The target is the ribonuclease VapC from Sphingomonadales.

Target sequence: MLIDTNVWSELTRKRPDAAVDAWMIRNFDRCMLSTIVLGEIRYGIALAQGARQRDLQAFHDDVLVRLGSRIVDFDDSAAASWGQLRARLRRAGQLFGERDMLIAAHAMSLGVPLVTRNVAEMSQSGADIINPWQP

Starting nanobody sequence: EVQLVESGGGLVQAGGSLRLSCAASGFTISNYLNYWYRQAPGKEREWVAAIARGGLTNYADSVKGRFTISRDNSKNTVYLQMNSLKPEDTAVYYCNVFSLGVGLRRRDYWGQGTQVTVSS

Backbone model:
């Protein structure tokens, strides 16, 4: 399952949503991380300062160590899926955010569900959507 | 006090079986991700198996079909049943309890390990 940035960000809060926390504990070994999402996590670390930055860096390092080969590149297959997705959505008048379409296309190219809070827009992609806030 | 204690290691001939135990105290083991890792001499520690809170299991390719992870919540214990053992399985086996988070929410507890030696 491909995990969107908003799920990872929830886990970095002092008091994460209990359903999200429980869902991630149950499913962590099947979680995958897009290198696009990895970039967004690293951007958040670069913006943070002091103790918060150190906490986010430790979280990031834990994720990388635990995921290993489940960190997946946005490769040529993902790019092809994105091009096809974007064209289909344009013809249907259903384009949504470019970043969100990249992540949806990545999940579709891998043949896995996308785990995200953003159900309304992401559901237009045709990807299988899991919302851990409302499982 | 939080403790993880592995047991059940030993010397076994190739093709044999062992059952490892990881007994937890000071916390409820089923509230966390439970892992088995192993480390052979001169090698980096490698992941072997995992069991999630809901009982979903996963395995490294090198042990799939031979090893089974399980949990007994009444005994607060995680097991690793190792069948069809090979000399390549020789390692110190570690139990790990993990919770992803920041600050006080981060949990990453390790046992001291149990030696498994598989002779040819």
């Amino acid at each position: 399952m491909l995990i969107d940035t908003n799920v990872w960000s929830e886990l970095t809060r002092k008091r994460p949503d209990a359903a999200v926390d429980a869902w991630m504990i149950r499913n962590f070994d099947r979680c995958m991380l897009s290198t696009i999402v990895l970039g967004e996590i690293r951007y958040g670390i670069a913006l943070a300062q002091g103790a918060r930055q150190r906490d986010l860096q430790a979280f990031h390092d834990d994720v990388l160590v635990r995921l290993g080969s489940r960190i997946v590149d946005f490769d040529d297959s993902a790019a092809a899926s994105w091009g096809q997705l974007r064209a289909r959505l344009r013809r249907a008048g259903q384009l949504f955010g470019e970043r969100d379409m990249l992540i949806a296309a990545h999940a579709m190219s891998l043949g896995v569900p996308l785990v995200t809070r953003n159900v309304a827009e992401m559901s237009q992609s045709g990807a299988d959507i899991i919302n851990p806030w409302q499982p | 006090e939080v403790q993880l204690v592995e047991s059940g290691g030993g010397l076994v001939q190739a093709g044999g079986s062992l059952r490892l135990s990881c007994a937890a105290s000071g916390f409820t083991i089923s509230n966390y991700l439970n892992y088995w890792y192993r480390q052979a001499p001169g090698k980096e520690r490698e992941w072997v198996a995992a069991i999630a809170r809901g009982g979903l299991t996963n395995y490294a390719d090198s042990v799939k079909g031979r090893f089974t992870i399980s949990r007994d919540n009444s005994k607060n214990t995680v097991y690793l049943q190792m069948n069809s053992l090979k000399p390549e399985d020789t390692a110190v086996y570690y139990c790990n309890v993990f919770s992803l988070g920041v600050g006080l929410r981060r949990r990453d507890y390790w046992g001291q390990g149990t030696q498994v030696t598989v002779s040819s």

Every verdict on binding here is calculated from a structure that is itself predicted, so nothing has been measured.

## Candidate 1: G101E

We begin with G101E, numbering straight along each chain, and predicted affinity falls sharply against the starting design, our first reference. Gly101, in the binder's CDR3 loop, only grazes target Leu11 and Phe59. With glutamate there, the nanobody cannot be placed reliably, so we have no new contacts to inspect. A charged side chain probably fits poorly beside these hydrophobic residues, and the loop may also need glycine's flexibility.

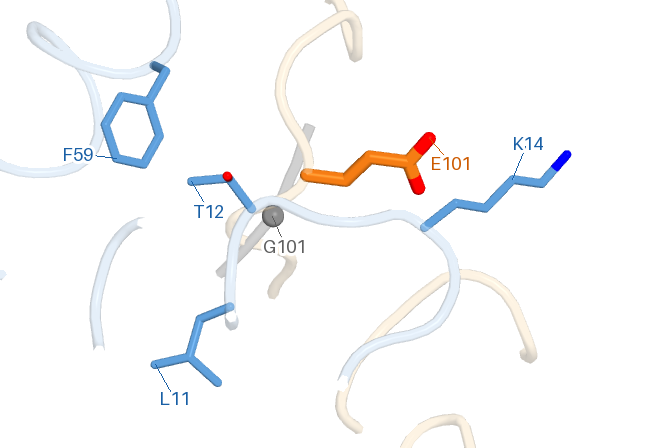
G101E near target Leu11 and Phe59, with the old side chain gray, the new one orange and target residues blue. Here and below, any dashes link polar atoms that lie close in one sampled model; the discussion ignores those that don't recur across predictions.

## Candidate 2: Y35L

Next comes Y35L in CDR1, which is disfavored by the calculation. In the reference, binder Tyr35 hydrogen-bonds to target Asp29 and lies against target Arg66. Leucine offers neither a hydroxyl nor a flat ring. That could explain the result, though the new pose is too uncertain to confirm it.

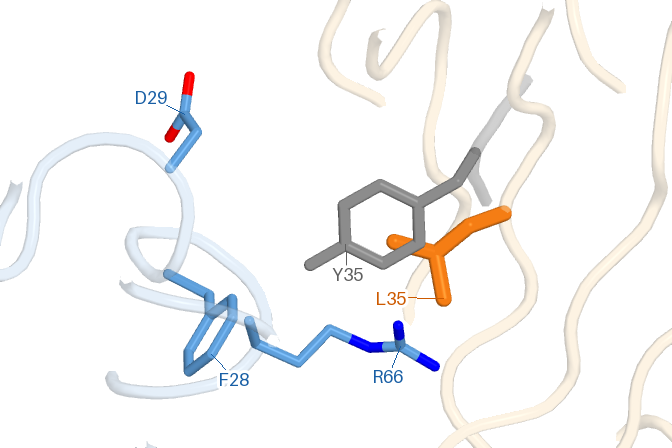
Y35L beside target Phe28, Asp29 and Arg66.

## Candidate 3: N58M+R106G

With N58M+R106G, predicted binding is greatly reduced. Binder Asn58, in CDR2, hydrogen-bonds to the backbone of target Asp29, while Arg106 in CDR3 forms a salt bridge with target Asp62. Methionine and glycine are ill equipped for those jobs, and no dependable complex emerges. We cannot tell which mutation costs more, and neither is kept.

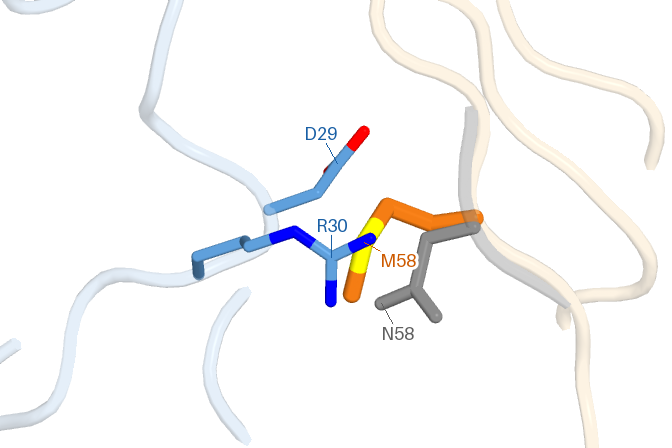
N58M overlaid on the reference pose, near target Asp29 and Arg30.

## Candidate 4: R53Q+F98W

Now take R53Q+F98W, for which predicted affinity rises. In CDR2, Gln53 rests against target Ile25, as the arginine does in the reference. In CDR3, Trp98 keeps phenylalanine's contacts with target Phe28, Asp62 and Arg66 and also reaches Val63. Nearby, binder Leu100 trades target Val63 for Leu11 and Met24.

The larger ring plausibly fills this partly hydrophobic surface more completely, but the mutations arrive together, so the credit belongs to the pair. We carry both forward as the new reference.

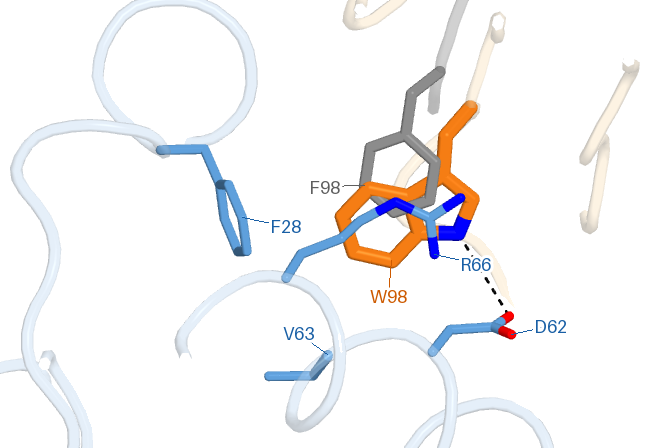
F98W among target Phe28, Asp62, Val63 and Arg66.

## Candidate 5: L33A+W98F

The pair L33A+W98F is computed to be unfavorable. Leu33 in CDR1 touches target Ile25 and Phe28, whereas alanine reaches only Ile25. Back as phenylalanine, binder residue 98 retains target Arg66 but lets go of Phe28, Asp62 and Val63.

Binder Tyr37 gains a hydrogen bond to target Arg66, and binder Leu100 moves from target Leu11 and Met24 to Trp8 and Val63. These adjustments apparently fail to offset the thinner packing around target Phe28.

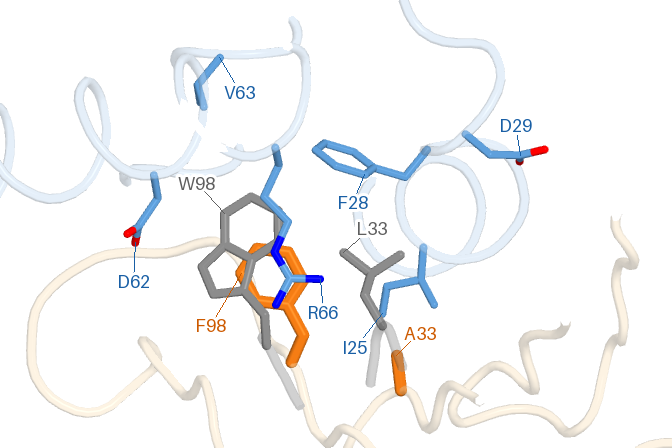
L33A+W98F with target Ile25, Phe28, Asp62, Val63 and Arg66.

## Candidate 6: V102Y

Further along CDR3 we have V102Y, and predicted binding is greatly improved. Valine contacts target Thr12, Asp55 and Phe59. Tyrosine preserves all of that, extends to target Arg52 and Leu56, and hydrogen-bonds to Arg52. Elsewhere, binder Arg105 gives up a salt bridge with target Asp21 and gains a hydrogen bond to the backbone of target Arg13.

Tyrosine seems well matched to this mixed surface, with a ring for the hydrophobic residues and a hydroxyl for the polar edge. The reference now carries R53Q+F98W+V102Y.

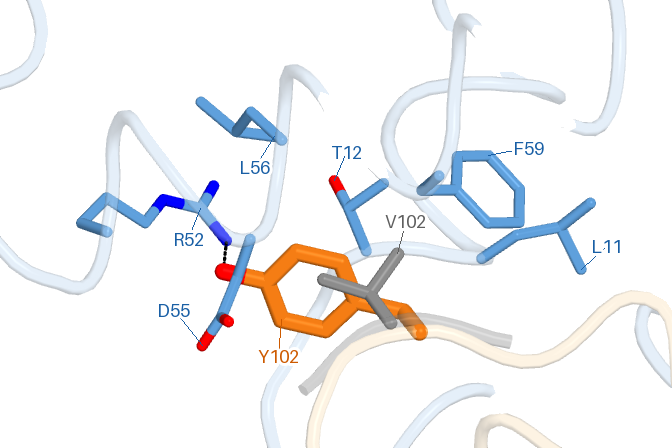
V102Y with target Thr12, Arg52, Asp55, Leu56 and Phe59.

## Candidate 7: N96Y+L100W

The calculation strongly disfavors N96Y+L100W, both in CDR3. In the reference, binder Asn96 hydrogen-bonds to target Arg66, and binder Leu100 nestles among target Leu11, Met24, Ile25, Phe28 and Phe59. Both replacements are much bulkier, so crowding is a reasonable guess, although we have no trustworthy pose in which to check it.

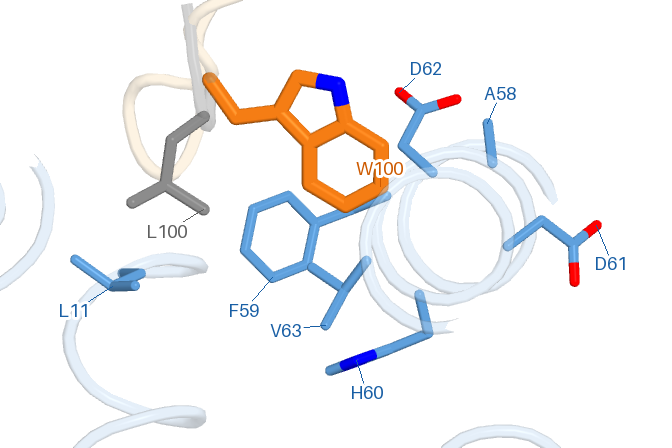
L100W superimposed on the reference pose, near target Leu11, Phe59, Asp62 and Val63.

## Candidate 8: Y35H+S99V

For Y35H+S99V, predicted affinity falls steeply, and the binder's placement becomes uncertain. Histidine is shorter than tyrosine and may be unable to reach target Asp29 while lying against Arg66. Ser99 in CDR3 only brushes target Ile25, but a branched valine could disturb the loop. Either mutation might be responsible.

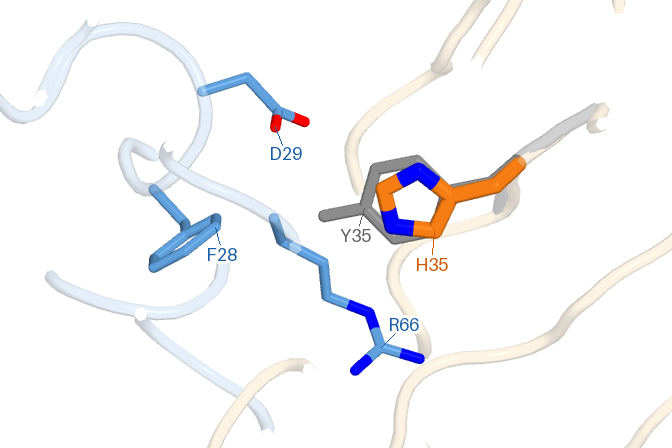
Y35H laid over the reference pose, with target Phe28, Asp29 and Arg66.

## Candidate 9: L33V+L56I

Turning to L33V+L56I, we find that predicted binding is reduced. Binder residue 33 loses its steady hold on target Ile25 and Phe28, and residue 56 in CDR2 leaves target Arg30 for a glancing contact with Asp29.

The effects spread through the binder: Tyr35 loses its hydrogen bond to target Asp29, Leu100 loses target Ile25, and Trp98 loses target Val63 while gaining a hydrogen bond to target Asp62. Both replacements remain hydrophobic but branch closer to the backbone, which suggests that shape matters here.

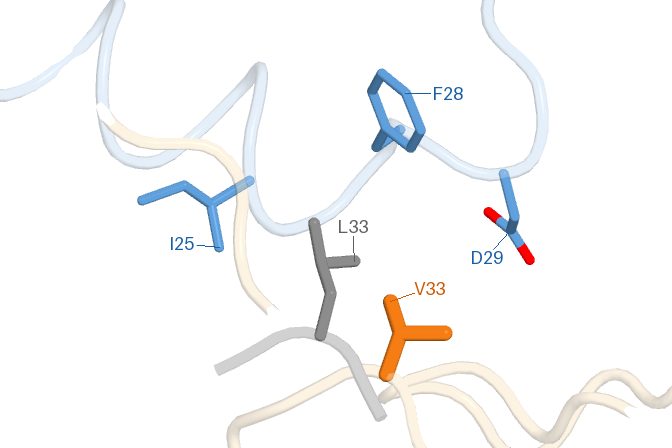
L33V beside target Ile25, Phe28 and Asp29.

## Candidate 10: Y35F

On its own, Y35F is computed to be unfavorable. This is a clean comparison, because only the hydroxyl is removed. The binder's ring still lies against target Arg66, but the hydrogen bond to target Asp29 is gone. We can reasonably infer that this bond contributes to predicted affinity.

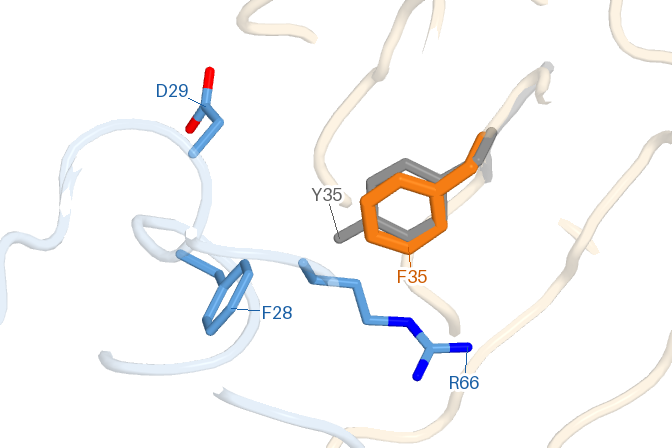
Y35F with target Phe28, Asp29 and Arg66.

## Candidate 11: L100I+Y102D

With L100I+Y102D, predicted affinity drops a long way, and no reliable pose is found. Isoleucine changes the shape that binder residue 100 presents to the hydrophobic patch around target Phe28 and Phe59. Aspartate removes the broad ring of binder Tyr102 and would put a negative charge near target Asp55. Both are plausible liabilities, and this candidate cannot separate them.

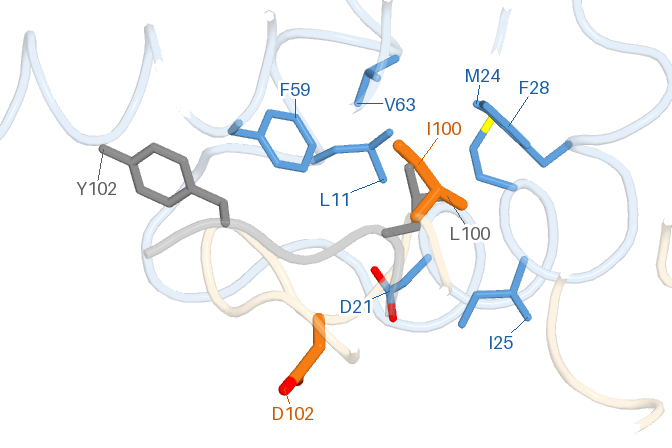
L100I+Y102D with target Leu11, Met24, Ile25, Phe28 and Phe59.

## Candidate 12: Y35N

Back in CDR1, Y35N is heavily disfavored by the calculation. Asparagine loses the hydrogen bond to target Asp29 and scarcely reaches Arg66. Binder Leu33, Trp98 and Leu100 also lose target Phe28, Val63 and Ile25, respectively.

A new contact from binder Ala52 to target Asp29 and a hydrogen bond from binder Trp98 to target Asp62 do not compensate. Polarity alone seems insufficient without tyrosine's length and ring.

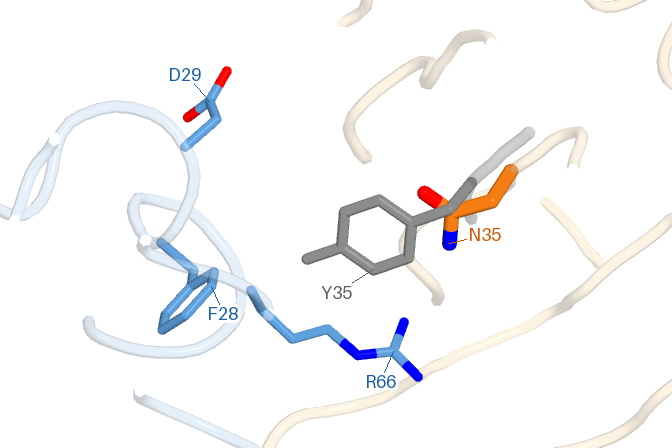
Y35N near target Phe28, Asp29 and Arg66.

## Candidate 13: N58S+Y102D

Under N58S+Y102D, predicted binding is much reduced, and the complex is poorly defined. In the current reference, binder Asn58 only skims target Asp29, whereas binder Tyr102 packs extensively and hydrogen-bonds to target Arg52. Suspicion therefore falls on Y102D, which also appears in candidate 11, although neither candidate tests it alone.

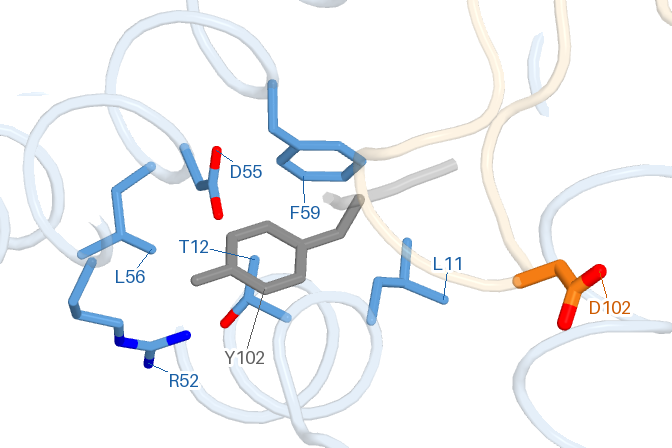
Y102D overlaid on the reference pose, among target Thr12, Arg52, Asp55 and Phe59.

## Candidate 14: Y35W

The mutation Y35W is computed to be highly unfavorable. Tryptophan keeps the contact with target Arg66 but makes no hydrogen bond to Asp29, and the nanobody shifts position. Binder Trp98 loses target Val63, binder Tyr102 loses its packing against target Arg52, and binder Arg105 loses its bond to the backbone of target Arg13. The larger ring appears to be accommodated at the expense of CDR3.

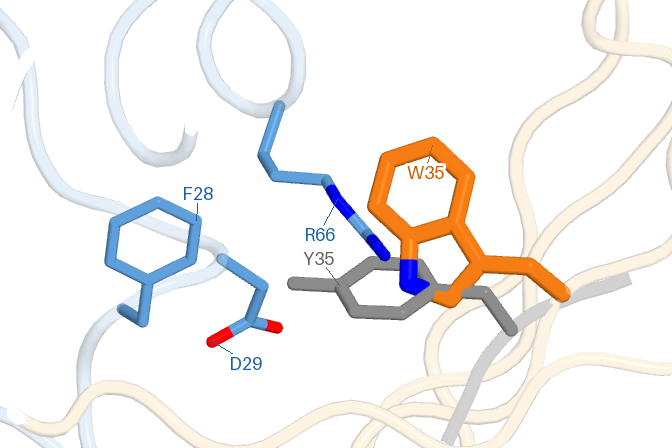
Y35W beside target Phe28, Asp29 and Arg66.

## Candidate 15: L33K+Q53T

When we come to L33K+Q53T, predicted affinity falls substantially. Binder Lys33 forms a salt bridge with target Asp29 but abandons Ile25 and Phe28, and binder Thr53 also lets go of target Ile25. Meanwhile, binder Tyr35 loses its hydrogen bond to target Asp29, and binder Trp98 and Leu100 lose target Val63 and Ile25.

Lysine may be competing with the tyrosine for the same partner. Notice that a new salt bridge can be a poor trade when existing contacts disappear with it.

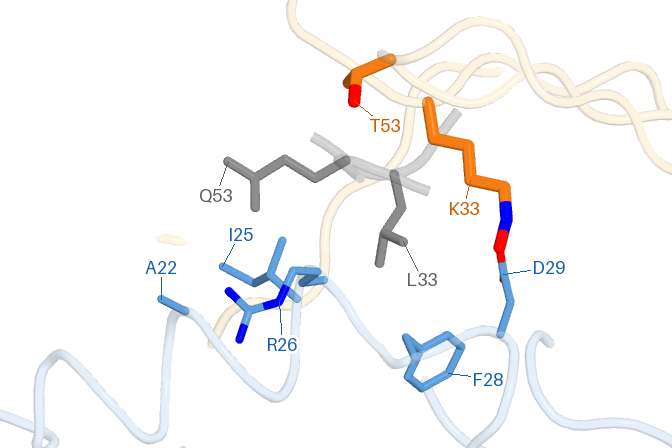
L33K+Q53T with target Ile25, Arg26, Phe28 and Asp29.

## Candidate 16: Y35N+Y102W

The combination Y35N+Y102W is strongly disfavored by the calculation and yields no convincing pose. It removes the binder hydroxyls that face target Asp29 and Arg52. Since Y35N alone already carries a large penalty, we learn little about tryptophan at position 102.

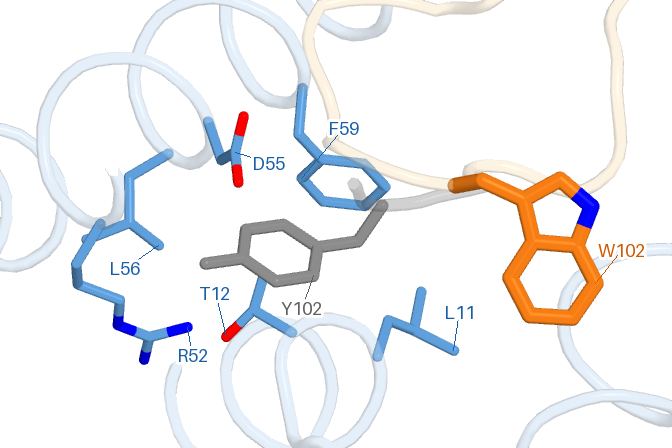
Y102W placed on the reference pose, with target Arg52, Asp55, Leu56 and Phe59.

## Candidate 17: L33D+L100F

For L33D+L100F, predicted binding is severely reduced. Binder Asp33 would bring a charge to target Ile25 and Phe28, close to the like-charged Asp29. Binder Phe100 would put a rigid ring where leucine fits among target Leu11, Met24 and Phe59. With no dependable pose, both explanations remain conjecture.

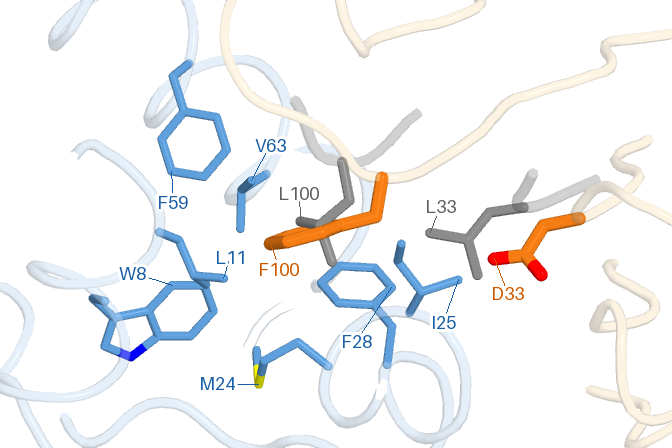
L33D+L100F among target Leu11, Met24, Ile25, Phe28 and Phe59.

## Candidate 18: Y102H

With Y102H, predicted affinity falls sharply, and the nanobody's position is uncertain. Binder Tyr102 spans target Thr12, Arg52, Asp55, Leu56 and Phe59. Histidine is smaller and more polar, so it probably cannot cover that surface or reproduce the hydrogen bond to Arg52.

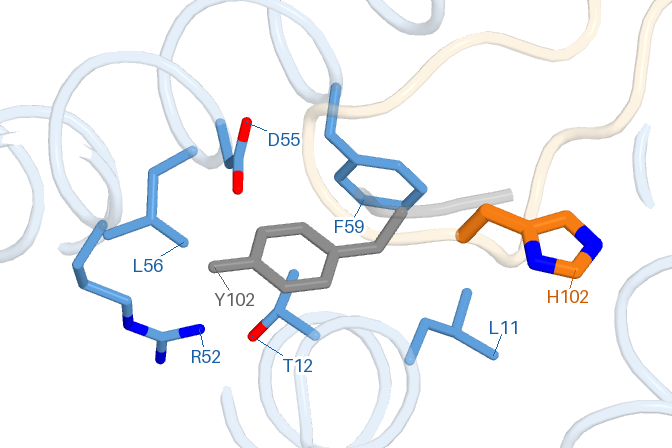
Y102H superimposed on the reference pose, near target Thr12, Arg52, Leu56 and Phe59.

## What the target wants

The best design overall is candidate 6, carrying R53Q+F98W+V102Y. Its predicted binding is greatly improved over the start, and its interface is modelled with moderate confidence.

Final nanobody sequence: EVQLVESGGGLVQAGGSLRLSCAASGFTISNYLNYWYRQAPGKEREWVAAIAQGGLTNYADSVKGRFTISRDNSKNTVYLQMNSLKPEDTAVYYCNVWSLGYGLRRRDYWGQGTQVTVSS

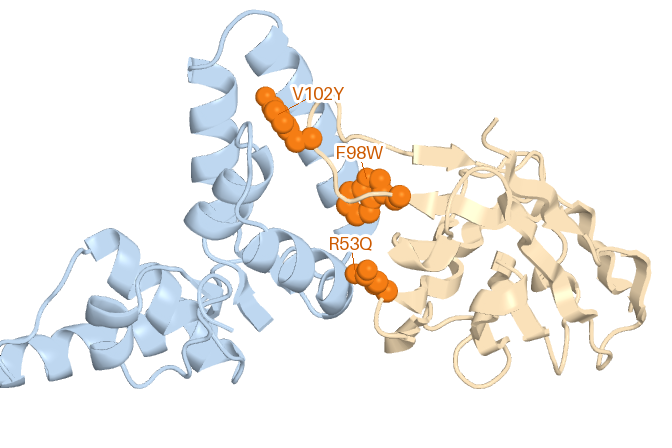
The final complex, with the target pale blue, the binder pale orange and the R53Q+F98W+V102Y side chains as orange spheres.

The predictions favor a binder that covers the target's hydrophobic surface around Ile25, Phe28, Phe59 and Val63. On the binder, that means leucines at 33 and 100 and tryptophan at 98, accompanied by Gln53, though our evidence for these comes from paired mutations. The clearest preferences are for tyrosine at binder positions 35 and 102, where ring packing combines with hydrogen bonds to target Asp29 and Arg52, respectively. Around this core, the favored design keeps complementary polar partners: binder Arg106 for target Asp62, and binder Asn96 and Asp108 for target Arg66.

As for what to avoid, the predictions disfavor every replacement tried for binder Tyr35, along with histidine at 102 and glutamate in place of Gly101. More tentatively, they argue against shortening or charging residue 33, reshaping or enlarging Leu100, and putting an acid at 102. Across this surface they favor side chains that extend the packing while leaving the two tyrosines' hydrogen bonds in place.